User: The target is a response regulator from Saccharicrinis aurantiacus.

Target sequence: MNNSIGILYVDDEPINLQLFKINLGNKYNIFTANSGSNALEVLAQFKKQINVIVSDFRMPKMNGIELINTAKLKYPSINCYMLTGFDTNKEIDEAIDKGTLNKCFRKPFNMVEIDYEMKAIGGSV

Starting minibinder: MSLAEQRRAALRDFVAESGALTILDMEDKGDVTYATIRDRKKERILTLMAYNHDGWVILQLAPQ

Modelled complex:
């Protein structure tokens, strides 16, 4: 098991942050942020340890797409995913088409899908 | 423990550790257990879901 994959999970719901750590913390190195701006602070502080961003879309002030676009400009090699309770929209679809976003997962997420994506990243890194 | 008992235990443990959540009801539906949760701090009702994966219990908030 590769414990070096660092995932930054971003969600303004505190329960979701806690659950993500509980669900995935034994397998991956989990960082959390409660907003887009907090996520950028965490990225700056732990950039060598964070390989992946998984973000909710609907967040106040800076939505998940805005966050991902900002993060990719500064850290072009970071792998970005969306985790949302809604169907995708044009912003999400465009980000996937551009390669800015690797994939959008639906809430409730499927561990098989997440593990598959992380194994693909671990094989590249 | 059975798979259902594992799911129910994980839900209870999470809620107990939270300090602000209370289980109002819990129901097994097939391979998934649902817990109706009162969040006293934010004054709302939530649904948590639990399912088994590779010997673990995965907990998530149900979509609204």
């Amino acid at each position: 098991m590769n414990n070096s994959i660092g995932i930054l999970y971003v969600d303004d719901e505190p329960i979701n942050l806690q659950l993500f750590k509980i669900n995935l913390g034994n397998k991956y190195n989990i960082f959390t942020a409660n907003s887009g701006s907090n996520a950028l602070e965490v990225l700056a502080q732990f950039k060598k340890q964070i390989n992946v961003i998984v973000s909710d879309f609907r967040m106040p002030k800076m939505n998940g797409i805005e966050l991902i676009n900002t993060a990719k400009l500064k850290y072009p090699s970071i792998n970005c995913y969306m985790l949302t309770g809604f169907d995708t929209n044009k912003e999400i679809d465009e980000a996937i088409d551009k390669g800015t976003l690797n994939k959008c997962f639906r809430k409730p997420f499927n561990m098989v899908e997440i593990d598959y994506e992380m194994k693909a990243i671990g094989g590249s890194v | 423990m059975s798979l259902a008992e594992q799911r129910r235990a994980a839900l209870r443990d999470f809620v107990a550790e939270s300090g602000a959540l209370t289980i109002l009801d819990m129901e097994d539906k097939g391979d998934v257990t649902y817990a109706t949760i009162r969040d006293r701090k934010k004054e709302r009702i939530l649904t948590l879901m639990a399912y088994n994966h590779d010997g673990w219990v995965i907990l998530q908030l149900a979509p609204q």

Model: All structures and effects of sequence changes described here are computed predictions, not measurements.

User: What happens in the first trial, with F14Y and D54E in the binder?

Model: Predicted affinity increases, and this design becomes the reference. On the binder's first helix, tyrosine keeps phenylalanine's packing against target I15, L19 and I22 and adds a hydrogen bond to Q18. Loop residue D54 has no stable partner, whereas the longer glutamate forms a salt bridge with target K27, despite lying near the negative D115. Either substitution could supply the gain.

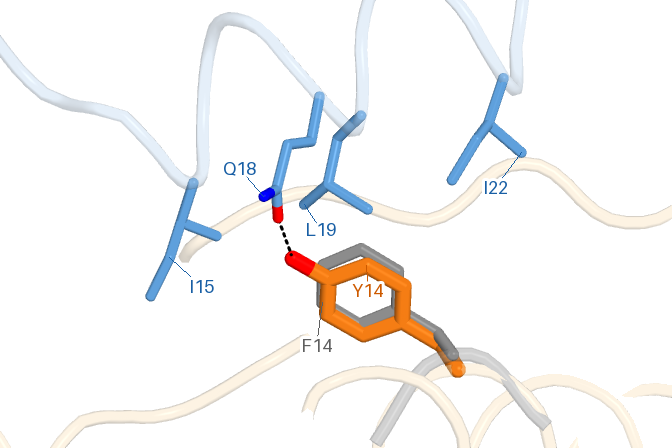
F14Y beside target I15, Q18, L19 and I22, with the old side chain gray, the new one orange and target residues blue. Dashes in these pictures mark polar contacts in a single prediction; the text goes by what most predictions agree on, which may be fewer bonds.

User: What about V57L and L59F, on the fourth strand?

Model: The variant is predicted to bind much more weakly. Position 57 only grazes target N23 either way, and F59 keeps leucine's packing against target L19 and backbone hydrogen bond to N23. These contacts leave the loss unexplained.

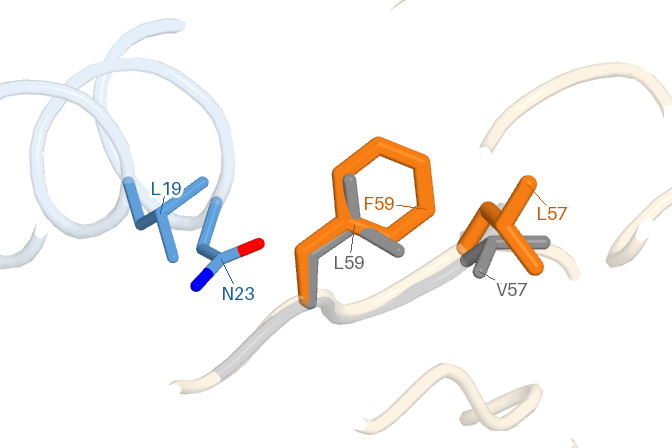
L59F and V57L with target L19 and N23.

User: And I58T with L61V, along the same strand?

Model: Predicted affinity decreases sharply. Binder I58 rests against target N23, F109 and M111, but the smaller, polar threonine reaches only F109. V61 retains target E13 and I15 and adds packing and a backbone hydrogen bond with N16. Elsewhere, binder E54 loses its salt bridge and P63 leaves target P108. Poorer hydrophobic coverage at 58 is one plausible cause.

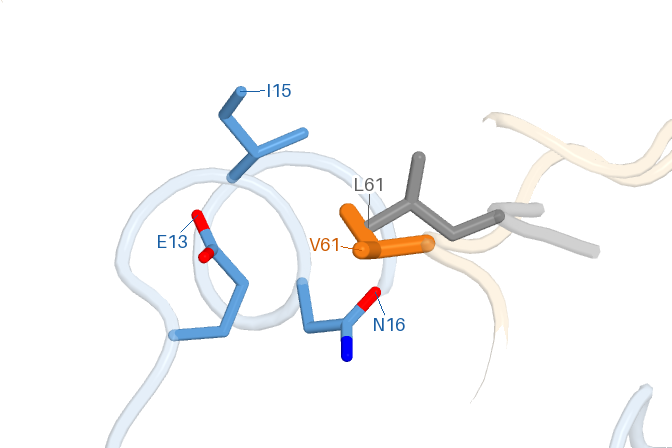
L61V alongside target E13, I15 and N16.

User: How do R44E and L59I fare?

Model: This design is predicted to bind far more weakly than the reference. R44, on the binder's third strand, forms a salt bridge with target E13; glutamate carries the same charge as that partner and makes no lasting contact. Binder K42 takes over the bridge, but L61 loses target E13 and L21 loses target I15. I59 preserves leucine's contacts, so the charge reversal is the likelier cause, though it is not isolated.

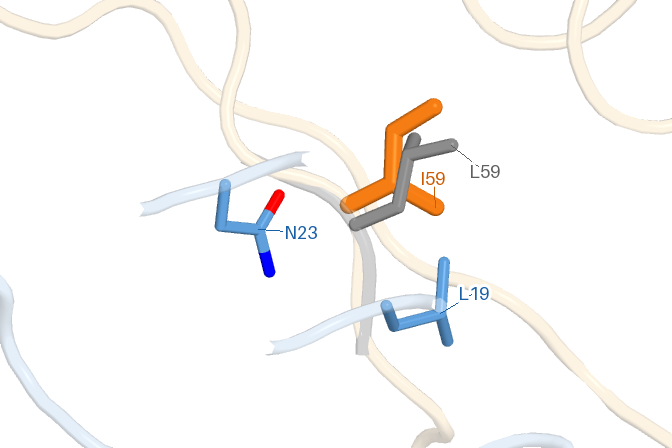
L59I next to target L19 and N23.

User: What follows from L21D and Q60M?

Model: There is a large decrease in predicted affinity. L21, on the binder's first strand, lies against target I15, a nonpolar contact that charged aspartate gives up. On the fourth strand, M60 still covers target P108 and F109, but lacks the amide of glutamine and loses the hydrogen bond to the F109 backbone. Both losses may matter.

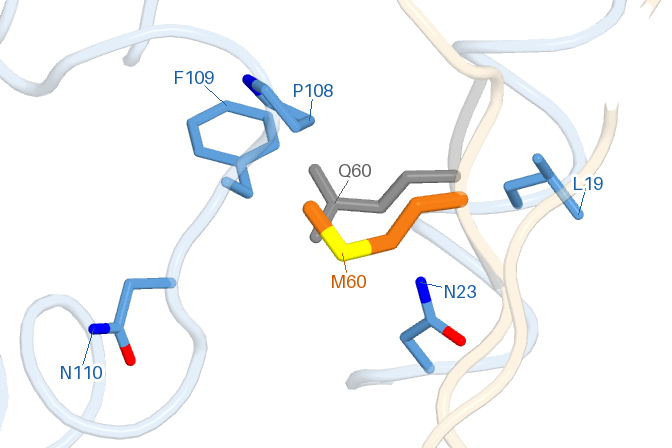
Q60M among target L19, N23, P108, F109 and N110.

User: Suppose the substitutions are L46E and Q60R?

Model: Predicted affinity decreases greatly. In the reference, third-strand L46 just brushes target I15, while Q60 sits against target P108 and F109. The variant cannot be placed reliably on the target, so its new contacts are unknown.

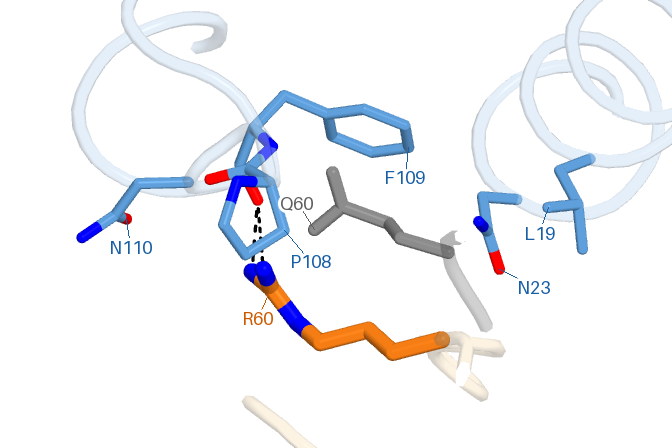
Q60R with target L19, N23, P108, F109 and N110.

User: And Q60R paired with L59Y?

Model: That combination is also predicted to bind much more weakly. Y59 keeps the backbone bond to target N23 but meets I22 instead of L19. R60 retains only target P108, losing both packing and hydrogen bonding with F109. Binder Y51 also loses its bond to that backbone, and M49 leaves target P108. Arginine may be too long for this spot.

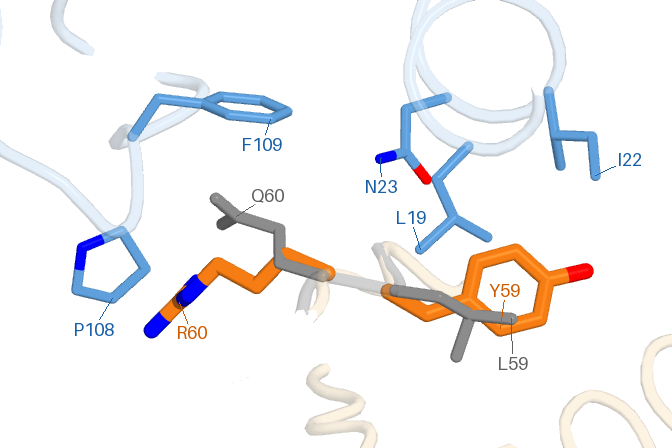
Q60R and L59Y beside target L19, I22, N23, P108 and F109.

User: What do Y14F and Q60E do?

Model: Predicted affinity decreases. F14 still lies against target I15, L19 and I22 and touches Q18, but without the hydroxyl it cannot hydrogen bond there. E60 keeps glutamine's contacts with target P108 and F109, backbone bond included. The cost could come from the missing hydroxyl, a charge beside nonpolar residues, or both.

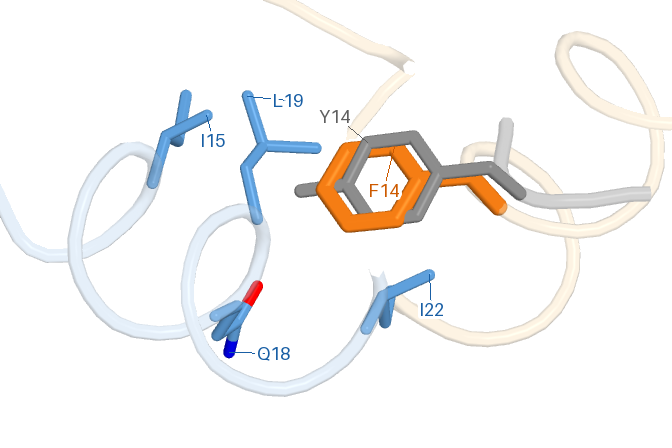
Y14F with target I15, Q18, L19 and I22.

User: How about R44Q with Q60D?

Model: Predicted affinity decreases steeply. No dependable arrangement of the complex emerges, so any explanation rests on chemistry. Neutral glutamine cannot reproduce the salt bridge from binder R44 to target E13, and aspartate may be too short to reach target F109 as Q60 does.

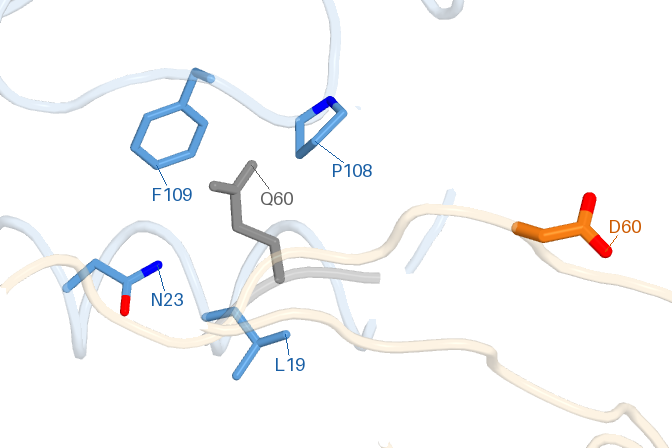
Q60D, laid onto the reference's pose, with target L19, N23, P108 and F109.

User: What is the outcome for L21Y and L48V?

Model: The binder is predicted to bind more weakly. Y21 meets target I15 just as leucine does, while shortening third-strand L48 to valine removes a glancing contact with target L19. So small a change in contacts offers no clear explanation.

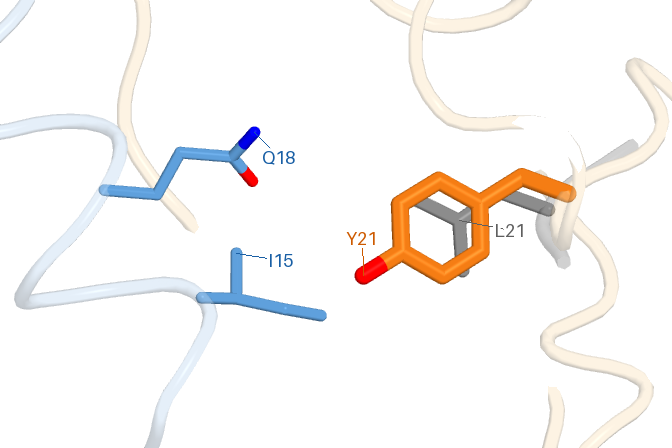
L21Y near target I15 and Q18.

User: And K42F with L61F?

Model: A large decrease in predicted affinity results. Binder loop residue K42 skims target P14, whereas F42 finds no consistent partner. F61 keeps target I15 but exchanges E13 for L19. Although binder H53 gains target V112, L21 loses target I15 and Y51 loses its bond to target F109, suggesting that added bulk unsettles the surrounding fit.

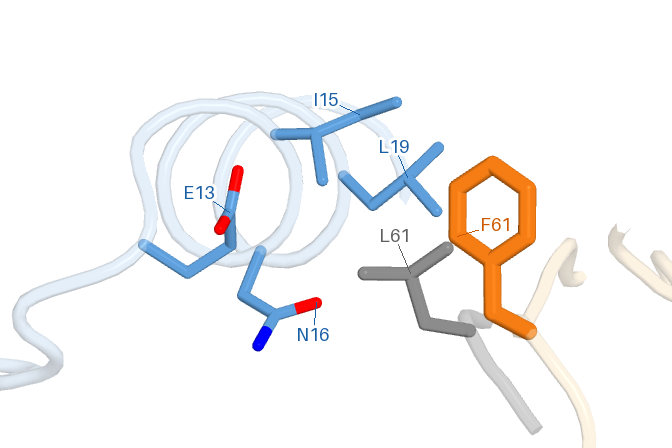
L61F among target E13, I15, N16 and L19.

User: Where do L48W and E54Q lead?

Model: The design is predicted to bind far more weakly. Tryptophan turns leucine's marginal contact into packing against target I15 and L19. Neutral Q54 avoids the like charge of target D115 but forfeits the salt bridge, only grazing K27. Extra packing apparently fails to compensate, or the large ring is itself a burden.

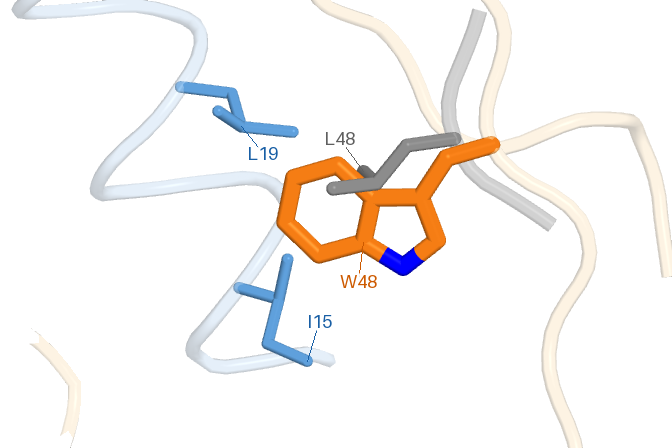
L48W beside target I15 and L19.

User: What happens with V57F and P63Y?

Model: Predicted affinity decreases. Position 57 again hardly engages target N23. Binder loop residue P63 nestles against target P108, whereas tyrosine only brushes G85, F86 and P108. Binder W56 gains target L24 and K27, and H53 shifts from target M111 to V112, but M49 loses target P108 and E54 loses its salt bridge. This rearrangement seems a poor trade.

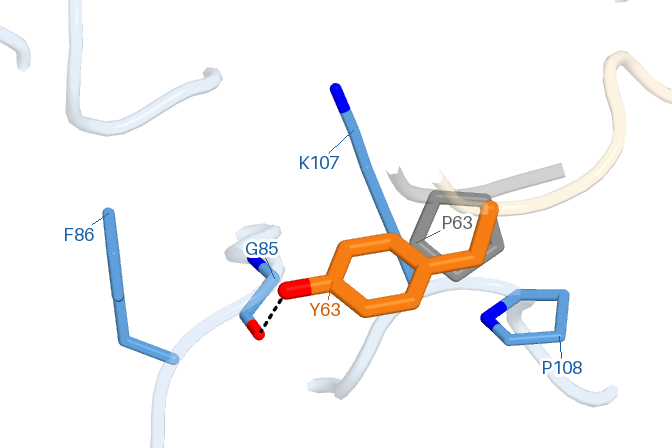
P63Y with target G85, F86, K107 and P108.

User: How does the trial of Y14L and E54D turn out?

Model: This variant is predicted to bind much more weakly. L14 holds only target L19, giving up I15, I22 and the hydrogen bond to Q18, and binder L21 also loses target I15. The shorter D54 no longer bridges to target K27. Both positions appear to need the reach of their reference side chains.

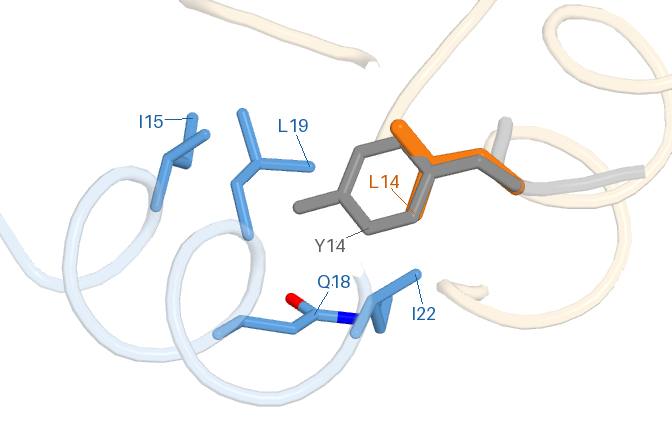
Y14L alongside target I15, Q18, L19 and I22.

User: What about W56D and L59M?

Model: The design is predicted to bind more tightly and becomes the reference, carrying Y14 and E54 with it. Fourth-strand W56 only lightly touches target N23 and N26, and D56 just grazes N26. M59 keeps leucine's packing against target L19 and backbone bond to N23. The contacts do not explain the gain; flexible methionine may fit better, or aspartate may suit a position with little to pack against.

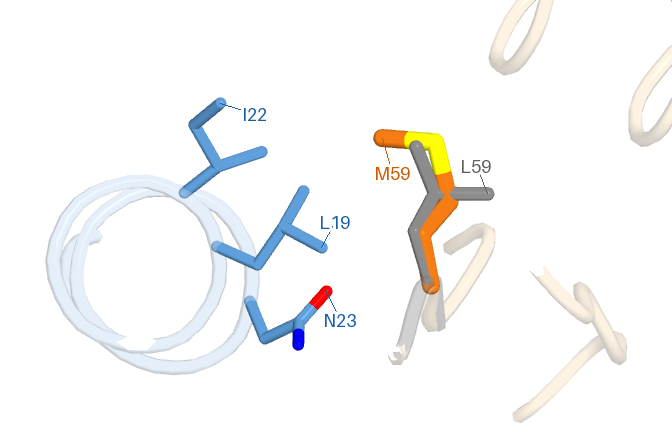
L59M beside target L19, I22 and N23.

User: From there, what do Y14F and M59L give?

Model: Predicted affinity decreases. F14 preserves the ring's packing but loses the hydrogen bond to target Q18, while L59 makes the same contacts as methionine. This fits a useful role for the tyrosine hydroxyl, though position 59 may contribute too.

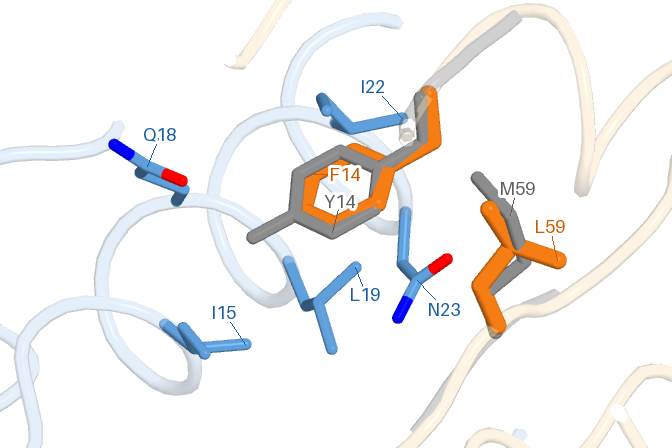
Y14F and M59L with target I15, Q18, L19, I22 and N23.

User: And M59L together with Q60E?

Model: That version is predicted to bind more weakly. L59 retains target L19 and N23, and E60 retains target P108 and F109, yet binder Y51 loses its hydrogen bond to the backbone of target M111. The cost may therefore be partly indirect.

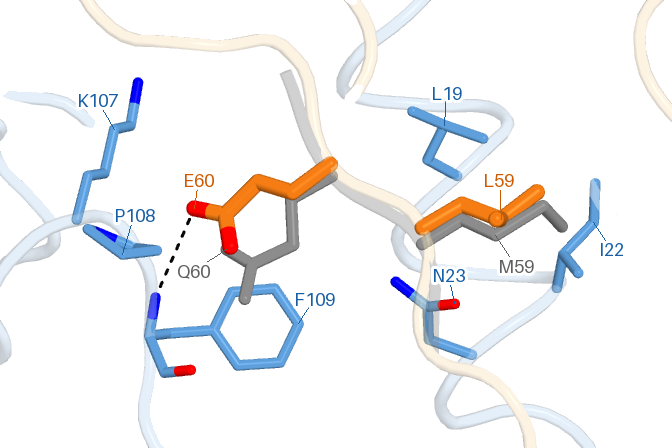
Q60E and M59L among target L19, I22, N23, K107, P108 and F109.

User: What is the effect of L21I and M59W?

Model: Predicted affinity decreases sharply. Isoleucine, branched nearer the backbone than leucine, scarcely reaches target I15. W59 keeps methionine's contacts, but binder Y14 also loses target I15, while binder D39 and K42 settle against target I15 and P14, respectively. Replacing nonpolar cover with charged side chains probably suits this patch poorly.

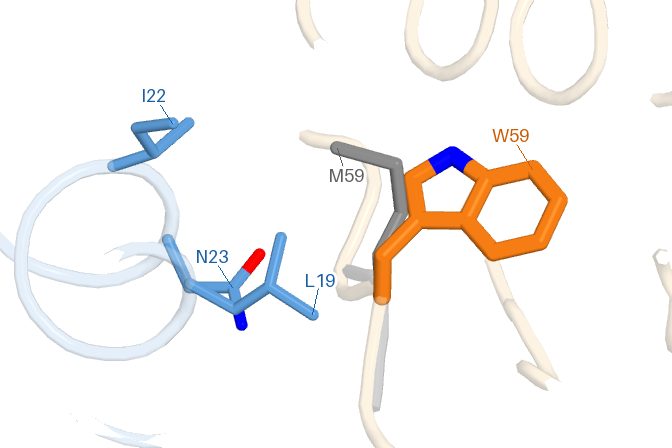
M59W next to target L19, I22 and N23.

User: How do L21W and E54A compare with the reference?

Model: The variant is predicted to bind more weakly. W21 maintains contact with target I15, but binder Y14 loses it, perhaps displaced by the larger ring. Alanine has neither the length nor the charge for glutamate's salt bridge to target K27.

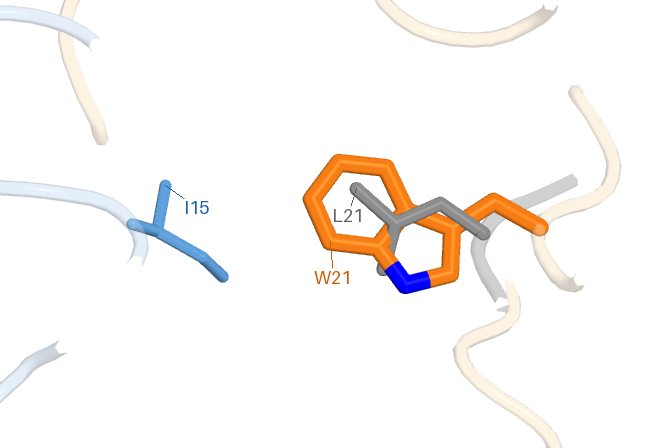
L21W with target I15.

User: Which design is best overall, and what does this target want from a binder?

Model: The highest predicted affinity belongs to the design carrying F14Y, D54E, W56D and L59M, whose interface is modelled with confidence.

Final sequence: MSLAEQRRAALRDYVAESGALTILDMEDKGDVTYATIRDRKKERILTLMAYNHEGDVIMQLAPQ

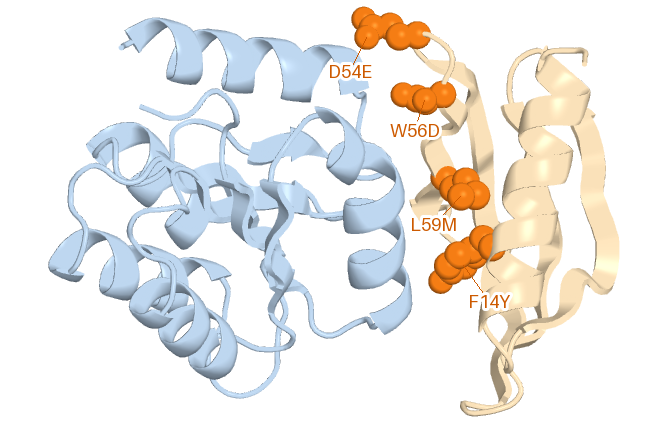
The whole final complex, with the target pale blue, the binder pale orange and side chains that differ from the start as orange spheres.

Because substitutions come in pairs, preferences at single positions are inferences. The predictions favor nonpolar cover over target I15, L19 and I22, supplied by tyrosine at binder position 14, which also hydrogen bonds to target Q18, leucines at 21 and 61, and methionine at 59, whose backbone bonds to target N23. Around target P108, F109 and M111, they favor packing from binder M49, H53, I58 and P63, with Y51 and a neutral Q60 hydrogen bonding to the target backbone. For charges, they favor arginine at 44 facing target E13 and glutamate at 54 reaching target K27, while position 56 accepts aspartate.

The predictions disfavor designs with aromatic residues or isoleucine at 59, a small polar residue at 58, leucine at 14, replacements for L21, Q60 or L61, or the loss of either charge at 44 and 54. Added bulk is no shortcut: they favor side chains that cover the nonpolar patches while keeping the neighboring hydrogen bonds and salt bridges within reach.